How does a small helical protein hold on to a surface where greasy side chains sit among charges and polar backbone groups? That is the problem posed by this site on a bacterial PqqD family protein. A binder has to cover the nonpolar surface while paying for any polar group it takes out of water.

The target sequence: MTVMAQVEGLDINEVQDGYVVYQPSQDRVHYLNTTAAVIFEYCDGLQSADEIIAQVASAFDVPAERQGEIRQCLDNLVREGLVAPKA

The starting design, a 71-residue minibinder: QSLLELLLALLFRIYFRFRRGMGDSEEEAIKVIFRIFKRKFGISKKQFIKILKSMGFKNVEEILKDEEDDN

This is the structural model for those sequences.
């Protein structure tokens, strides 16, 4: 079972409308709006992508036809190196 | 005024920013959150409007004019 976890060593700073995340290994700065920041927080290393999408959708009353937007946001977090799948 | 109202205002802020980040307009986000709060917490329209006005939102009555206020 593959679970999703925040990458280690990120410098996470809460701002008014989300997070500013500094990734020292890549010398990169990322802005996460509140939507992305919430999804990022669900990436605790204990839940699969499907579980995270379902949990976020339940918590924020996101209808089934829009859950693909949550998945896309999670995929972007992985692509940017902020979240990694773990076995 | 109450601890519950304070907690609901904090929760509203998180829901609002989440919904706005998904592309909802301010009006759409307020309507959706009202329906959630009514369903989950039994809040009245009047009480919900009071909370939002205390947070500085304007025009809340107009936004919710067509929303039902029954239990």
């Amino acid at each position: 079972m593959t679970v999703m976890a925040q990458v280690e060593g990120l410098d996470i700073n809460e701002v008014q409308d989300g997070y500013v995340v500094y990734q020292p290994s890549q010398d990169r700065v990322h802005y996460l709006n509140t939507t992305a920041a919430v999804i990022f927080e669900y990436c605790d290393g204990l839940q699969s992508a499907d579980e995270i999408i379902a949990q976020v959708a339940s918590a924020f009353d996101v209808p089934a036809e829009r859950q693909g937007e949550i998945r896309q946001c999670l995929d972007n977090l992985v692509r940017e190196g902020l979240v990694a799948p773990k076995a | 005024q109450s601890l519950l109202e304070l907690l609901l205002a904090l929760l509203f802020r998180i829901y609002f920013r989440f919904r706005r980040g998904m592309g909802d307009s301010e009006e759409e986000a307020i309507k959706v959150i009202f329906r959630i709060f009514k369903r989950k917490f039994g809040i009245s329209k009047k009480q919900f409007i009071k909370i939002l006005k205390s947070m500085g939102f304007k025009n809340v009555e107009e936004i919710l004019k067509d929303e039902e206020d029954d239990n």

All structures and effects on binding here are computed judgments of a predicted interface, and none is measured.

At the start, the binder's first helix makes most of the contact. Binder F18 lies against target T35, V38, V56 and F60, with binder Y15, R17, R19 and M22 engaging the surrounding surface. Binder D24, in the following loop, pairs with target R66, and binder I36, on the second helix, rests against target D61.

## Candidate 1: G21Q

Binder G21, in the first helix, only grazes target N33 and T35. If G21Q is introduced, the predicted verdict for binding is impairment, so the starting design remains the running best. The variant has no reliable pose from which to read new contacts. My guess is that the helix passes too close to the target here to accommodate a glutamine.

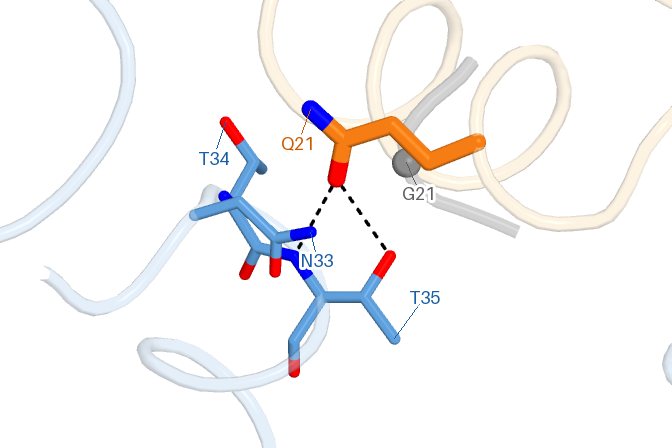
Binder G21Q near target N33, T34 and T35, with the old residue in gray, the new side chain in orange and target residues in blue. The close-ups each come from a single predicted structure, whose polar contacts are dashed; the text goes by what most predictions agree on, which may be fewer bonds.

## Candidate 2: R19H

Binder R19, also in the first helix, hydrogen-bonds to the backbone of target F60 and D61 and lies near target R66. Histidine in this position is predicted to strengthen binding, and R19H is carried forward. H19 keeps the bond to the F60 backbone, while binder F18 gains packing against target V62. The likely benefit is that a mostly neutral ring can still hydrogen-bond without holding a positive charge beside the target's arginine.

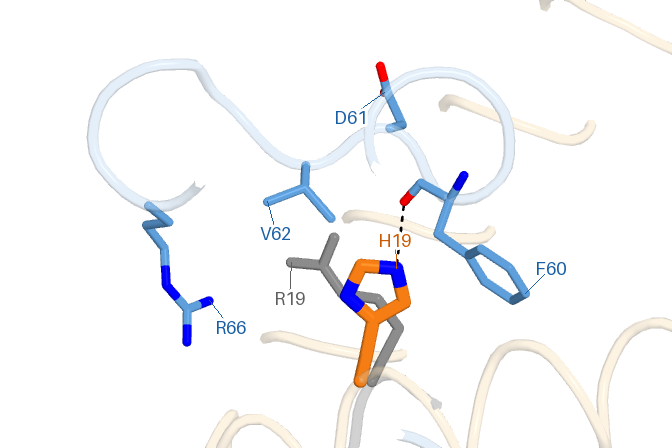
Binder R19H with target F60, D61, V62 and R66.

## Candidate 3: R17N

On the same helix, binder R17 forms a salt bridge with target D17, hydrogen-bonds to the backbone of target Q16, and leans on Q16 and T34. Evaluated computationally, R17N helps binding and joins the running best. Of those contacts, N17 keeps only the packing against target T34, so the contacts do not explain the gain. Possibly the arginine's interactions do not repay the cost of ordering and desolvating it.

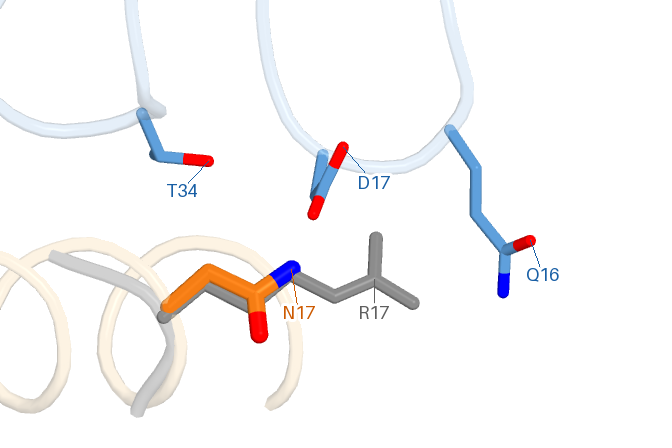
Binder R17N with target Q16, D17 and T34.

## Candidate 4: M55Q

Binder M55 sits in the third helix and has no persistent contact with the target. The M55Q change is about neutral for predicted binding and is not kept. Glutamine stays out of the interface too, which probably explains why the added polarity matters so little.

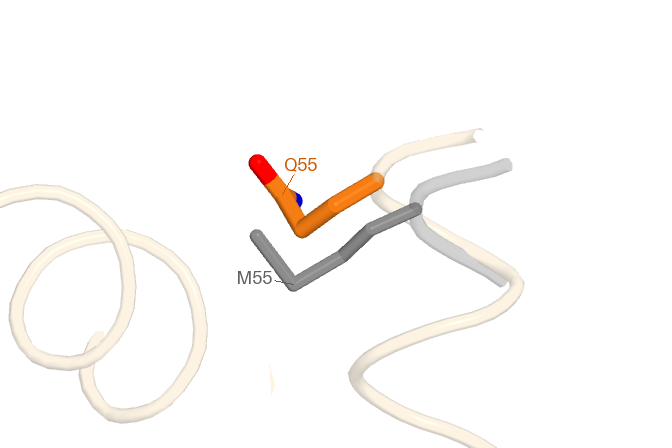
Binder M55Q, with no target residue near enough to draw.

## Candidate 5: I36R

In the running best, binder I36 on the second helix rests against target F60 and D61. Applied to this design, I36R is roughly binding-neutral in the model, and isoleucine stays. The arginine hydrogen-bonds to the backbone of target S58 and A59, lies against A59 and forms a salt bridge with D61. These polar gains may simply offset the lost contact with F60 and the price of shedding water.

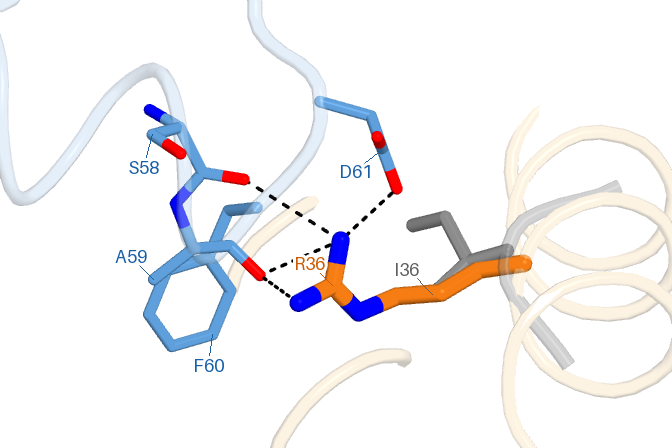
Binder I36R with target S58, A59, F60 and D61.

## Candidate 6: K40Q

A turn further along the second helix, binder K40 just brushes target A59. With K40Q introduced, the computed verdict is improvement, and the mutation is carried forward. Q40 makes no lasting contact with the target, so no new interaction accounts for the result. An indirect effect of removing the charge is possible, but that is conjecture.

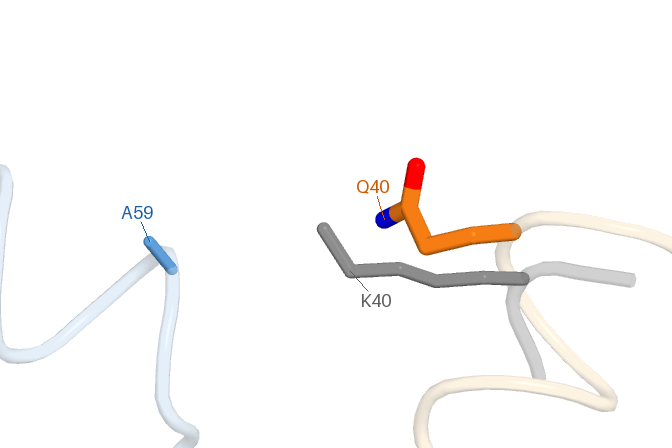
Binder K40Q with target A59.

## Candidate 7: E68P

Binder E68 lies in the loop near the C terminus, without steady contact with the target. Proline here is expected to leave binding about as it is, and the running best is unchanged. P68 does not engage the target either. Presumably this tail can lose a charge and some flexibility without the interface feeling it.

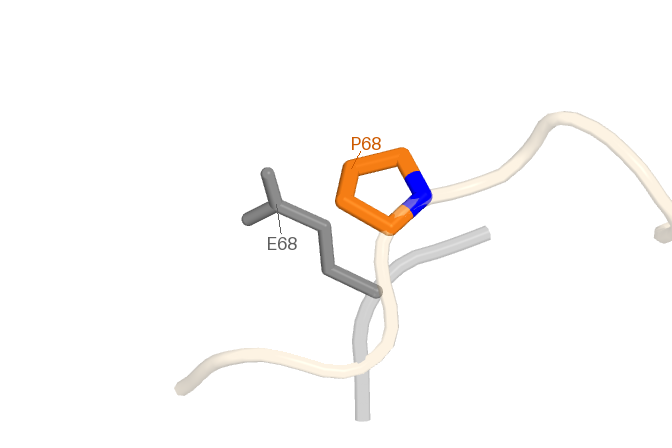
Binder E68P, with no target residue within drawing distance.

## Candidate 8: L64V

Binder L64 belongs to the fourth helix and makes no consistent target contact. On evaluation, L64V neither helps nor hurts predicted binding appreciably, so leucine is retained. V64 also stays off the target. Elsewhere, binder I14 picks up packing against target F60, apparently too small an adjustment to matter.

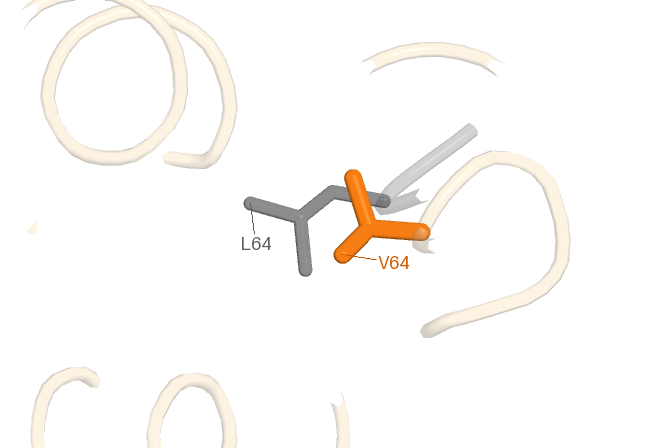
Binder L64V, with no target residue close enough to show.

## Candidate 9: M22R

Back on the first helix, binder M22 lies against target T35, R66 and E69, and its backbone hydrogen-bonds to T35 and R66. The M22R change hurts predicted binding severely and is dropped. The model cannot place this variant with confidence. Although target E69 offers an opposite charge, I suspect arginine suffers from approaching target R66 and from putting a charged group where a nonpolar one was sheltered.

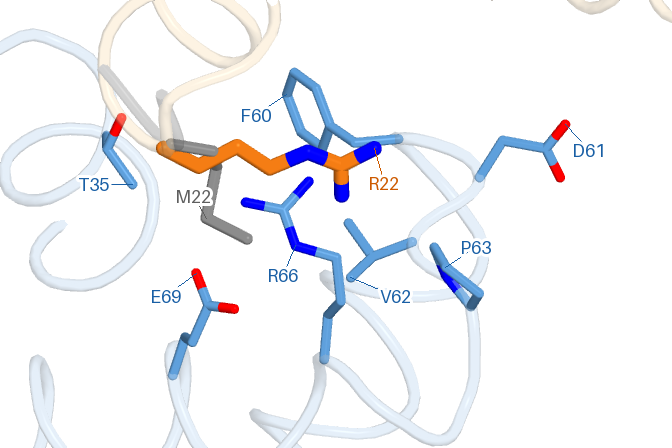
Binder M22R laid onto the earlier design's pose, with target residues including T35, V62, R66 and E69.

## Candidate 10: F18Y

Binder F18 nestles among target T35, V38, V56, F60 and V62, with a hydrogen bond from its backbone to T35. Applied to the running best, F18Y strongly disfavors modelled binding, and phenylalanine stays. No dependable pose emerges. Tyrosine adds only a hydroxyl, but in this largely hydrophobic pocket that group probably finds neither room nor a partner to replace water.

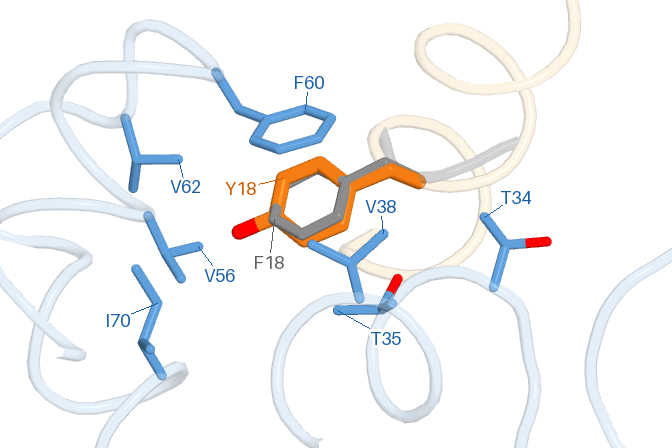
Binder F18Y overlaid on the earlier design's pose, with target residues including T35, V38, V56, F60 and V62.

## Candidate 11: M22D

Here aspartate replaces binder M22, the methionine lying across target T35, R66 and E69. The predicted verdict for M22D is a large impairment, so the running best stands. Again the binder has no trustworthy placement. Since both charges fare badly, repulsion from target R66 cannot be the whole explanation. More likely the position needs nonpolar bulk, which a short carboxylate cannot supply.

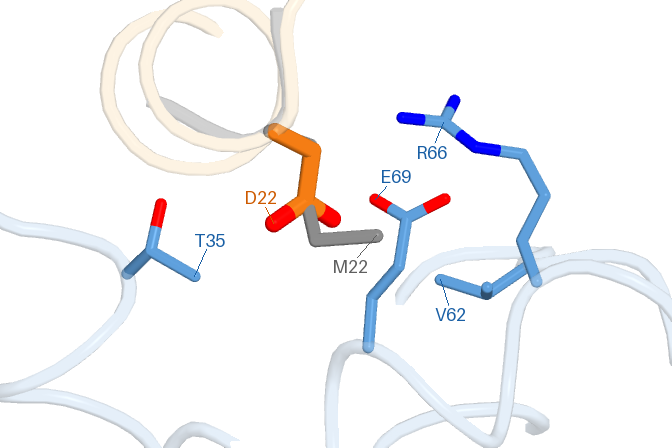
Binder M22D set onto the earlier design's pose, with target T35, V62, R66 and E69.

## Candidate 12: M22L and I33A

This candidate changes binder M22, with its contacts to target T35, R66 and E69, and binder I33, a second-helix residue with no regular target contact. Together, M22L and I33A are predicted to strengthen binding, and both are carried forward.

L22 sits against target V62 and E69 without the backbone hydrogen bonds of M22, while A33 remains off the interface. Binder R13 now lies against target Q16 and forms a salt bridge with target D17, and binder I14 meets target F60. In exchange, binder F18 loses its packing with target V62, as does binder H19 with target F60. Leucine may let the helix settle a little differently while keeping the position nonpolar, but neither mutation is tested alone, so the credit belongs to the pair.

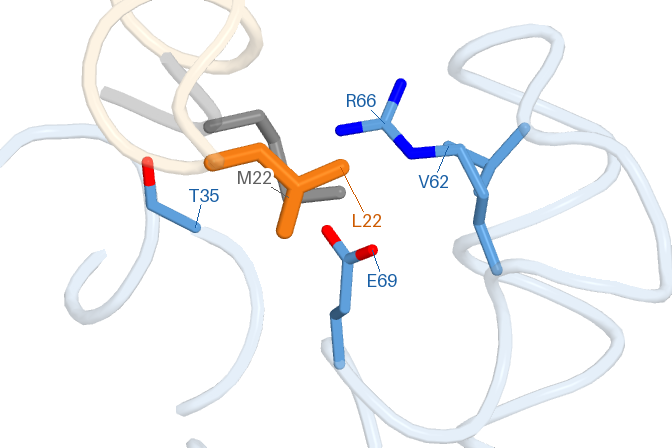
Binder M22L with target T35, V62, R66 and E69.

## Candidate 13: Q40K

Binder Q40, which has no stable contact with the target, reverts to lysine. Evaluated in this background, Q40K makes little difference to computed binding, and glutamine is kept. The lysine again skims target A59, and binder R13 loses its contacts with target Q16 and D17. This suggests that the earlier advantage of glutamine depends on context, and that the R13 contacts are dispensable.

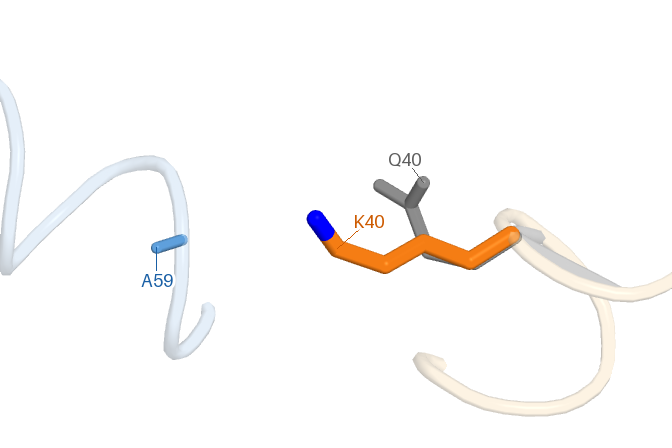
Binder Q40K with target A59.

## Candidate 14: L10K

Binder L10 lies earlier in the first helix and does not steadily touch the target. The L10K change is essentially neutral for predicted binding and is not adopted. K10 makes glancing contact with target E14. The charges are complementary, but so slight an encounter, probably screened by water, seems to be worth little.

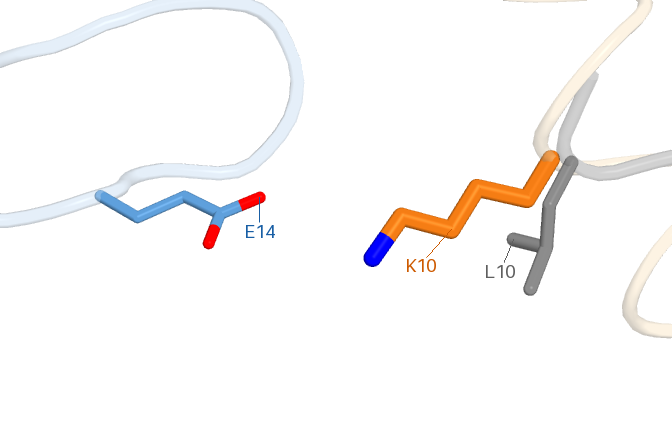
Binder L10K with target E14.

## Candidate 15: A33S and E68P

Neither binder A33 in the second helix nor binder E68 in the tail has sustained contact with the target. Applied to the running best, A33S and E68P together are about binding-neutral in the prediction, and neither is kept. Both new residues remain off the interface, which plausibly explains the result. Binder R13 loses its packing against target Q16 at no evident cost.

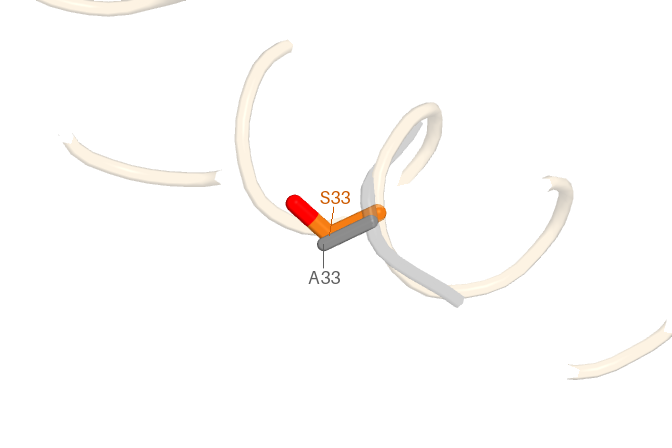
Binder A33S, with no target residue near enough to appear.

## Candidate 16: L22V

Binder L22 rests against target V62 and E69. If L22V is introduced, the computed verdict is a severe impairment, so leucine stays. V22 still touches target E69 but no longer reaches V62, which binder F18 contacts again. The backbones of binder V22 and G23 hydrogen-bond to target R66, while binder R13 lets go of target Q16 and D17. Being nonpolar is apparently insufficient: valine is shorter than leucine, and its β-branch suits a helix less well. The added hydrogen bonds do not compensate.

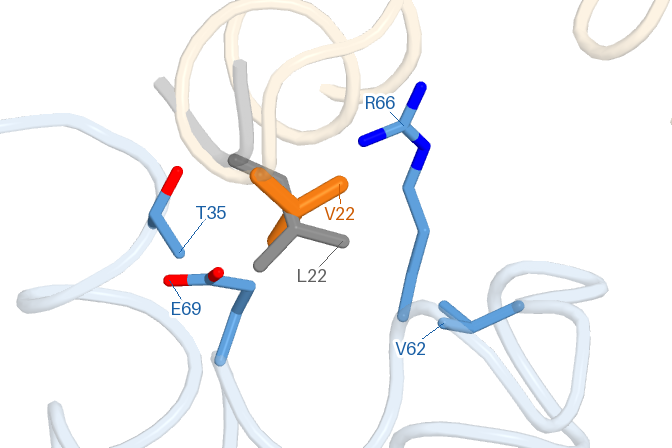
Binder L22V with target T35, V62, R66 and E69.

## Candidate 17: L22G and R39P

Binder L22 contacts target V62 and E69, and binder R39, in the second helix, forms a salt bridge with target D61. Combining L22G and R39P is predicted to weaken binding greatly, and the running best is unchanged. There is no credible pose to inspect. Glycine removes the packing side chain, while proline removes the charge and may distort its helix. Either could be responsible, and this candidate cannot separate them.

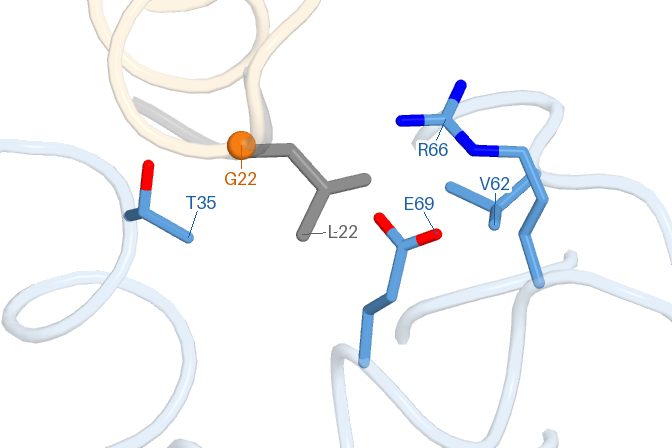
Binder L22G placed on the earlier design's pose, with target T35, V62, R66 and E69.

## The overall best and what the target wants

The best design is candidate 12: QSLLELLLALLFRIYFNFHRGLGDSEEEAIKVAFRIFKRQFGISKKQFIKILKSMGFKNVEEILKDEEDDN

It carries R17N, R19H, M22L, I33A and K40Q. Its predicted binding is far better than that of the starting design, and its interface is modelled with confidence.

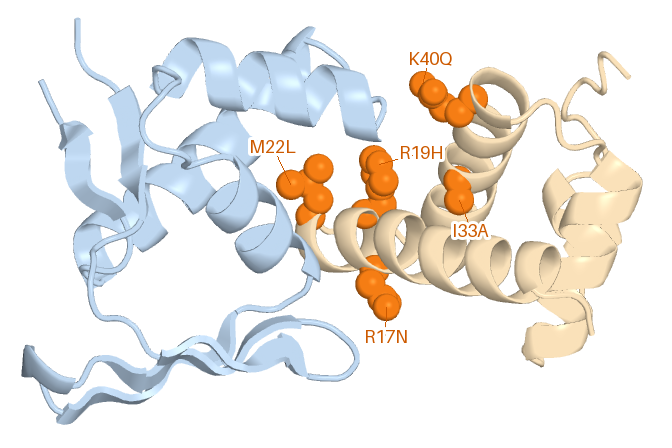
The whole final complex, with the target in pale blue, the binder in pale orange and side chains that differ from the start as orange spheres.

The predictions favor an interface built on two nonpolar residues of the binder's first helix. Position 18 wants phenylalanine, which fits against target T35, V38, V56 and F60 and bonds to T35 through its backbone. Position 22 wants a nonpolar side chain with enough reach: methionine serves, and the best design uses leucine against target V62 and E69. Binder I14, Y15 and I36 extend the nonpolar cover over target F60.

Around this center, the predictions favor compact polar residues over arginine at binder positions 17 and 19. In the final model, N17 lies against target T34 and hydrogen-bonds to target D17, while H19 bonds to the backbone of target F60. Binder R13, D24 and R39 pair with target D17, R66 and D61 respectively, though the R13 bridge appears expendable and the others are never tested alone.

The changes to avoid, by these predictions, are tyrosine at binder position 18, a charged or short side chain at 22, and glutamine in place of G21. Extra hydrogen bonds and salt bridges do not reliably improve modelled binding, so the fit of the nonpolar center should come first.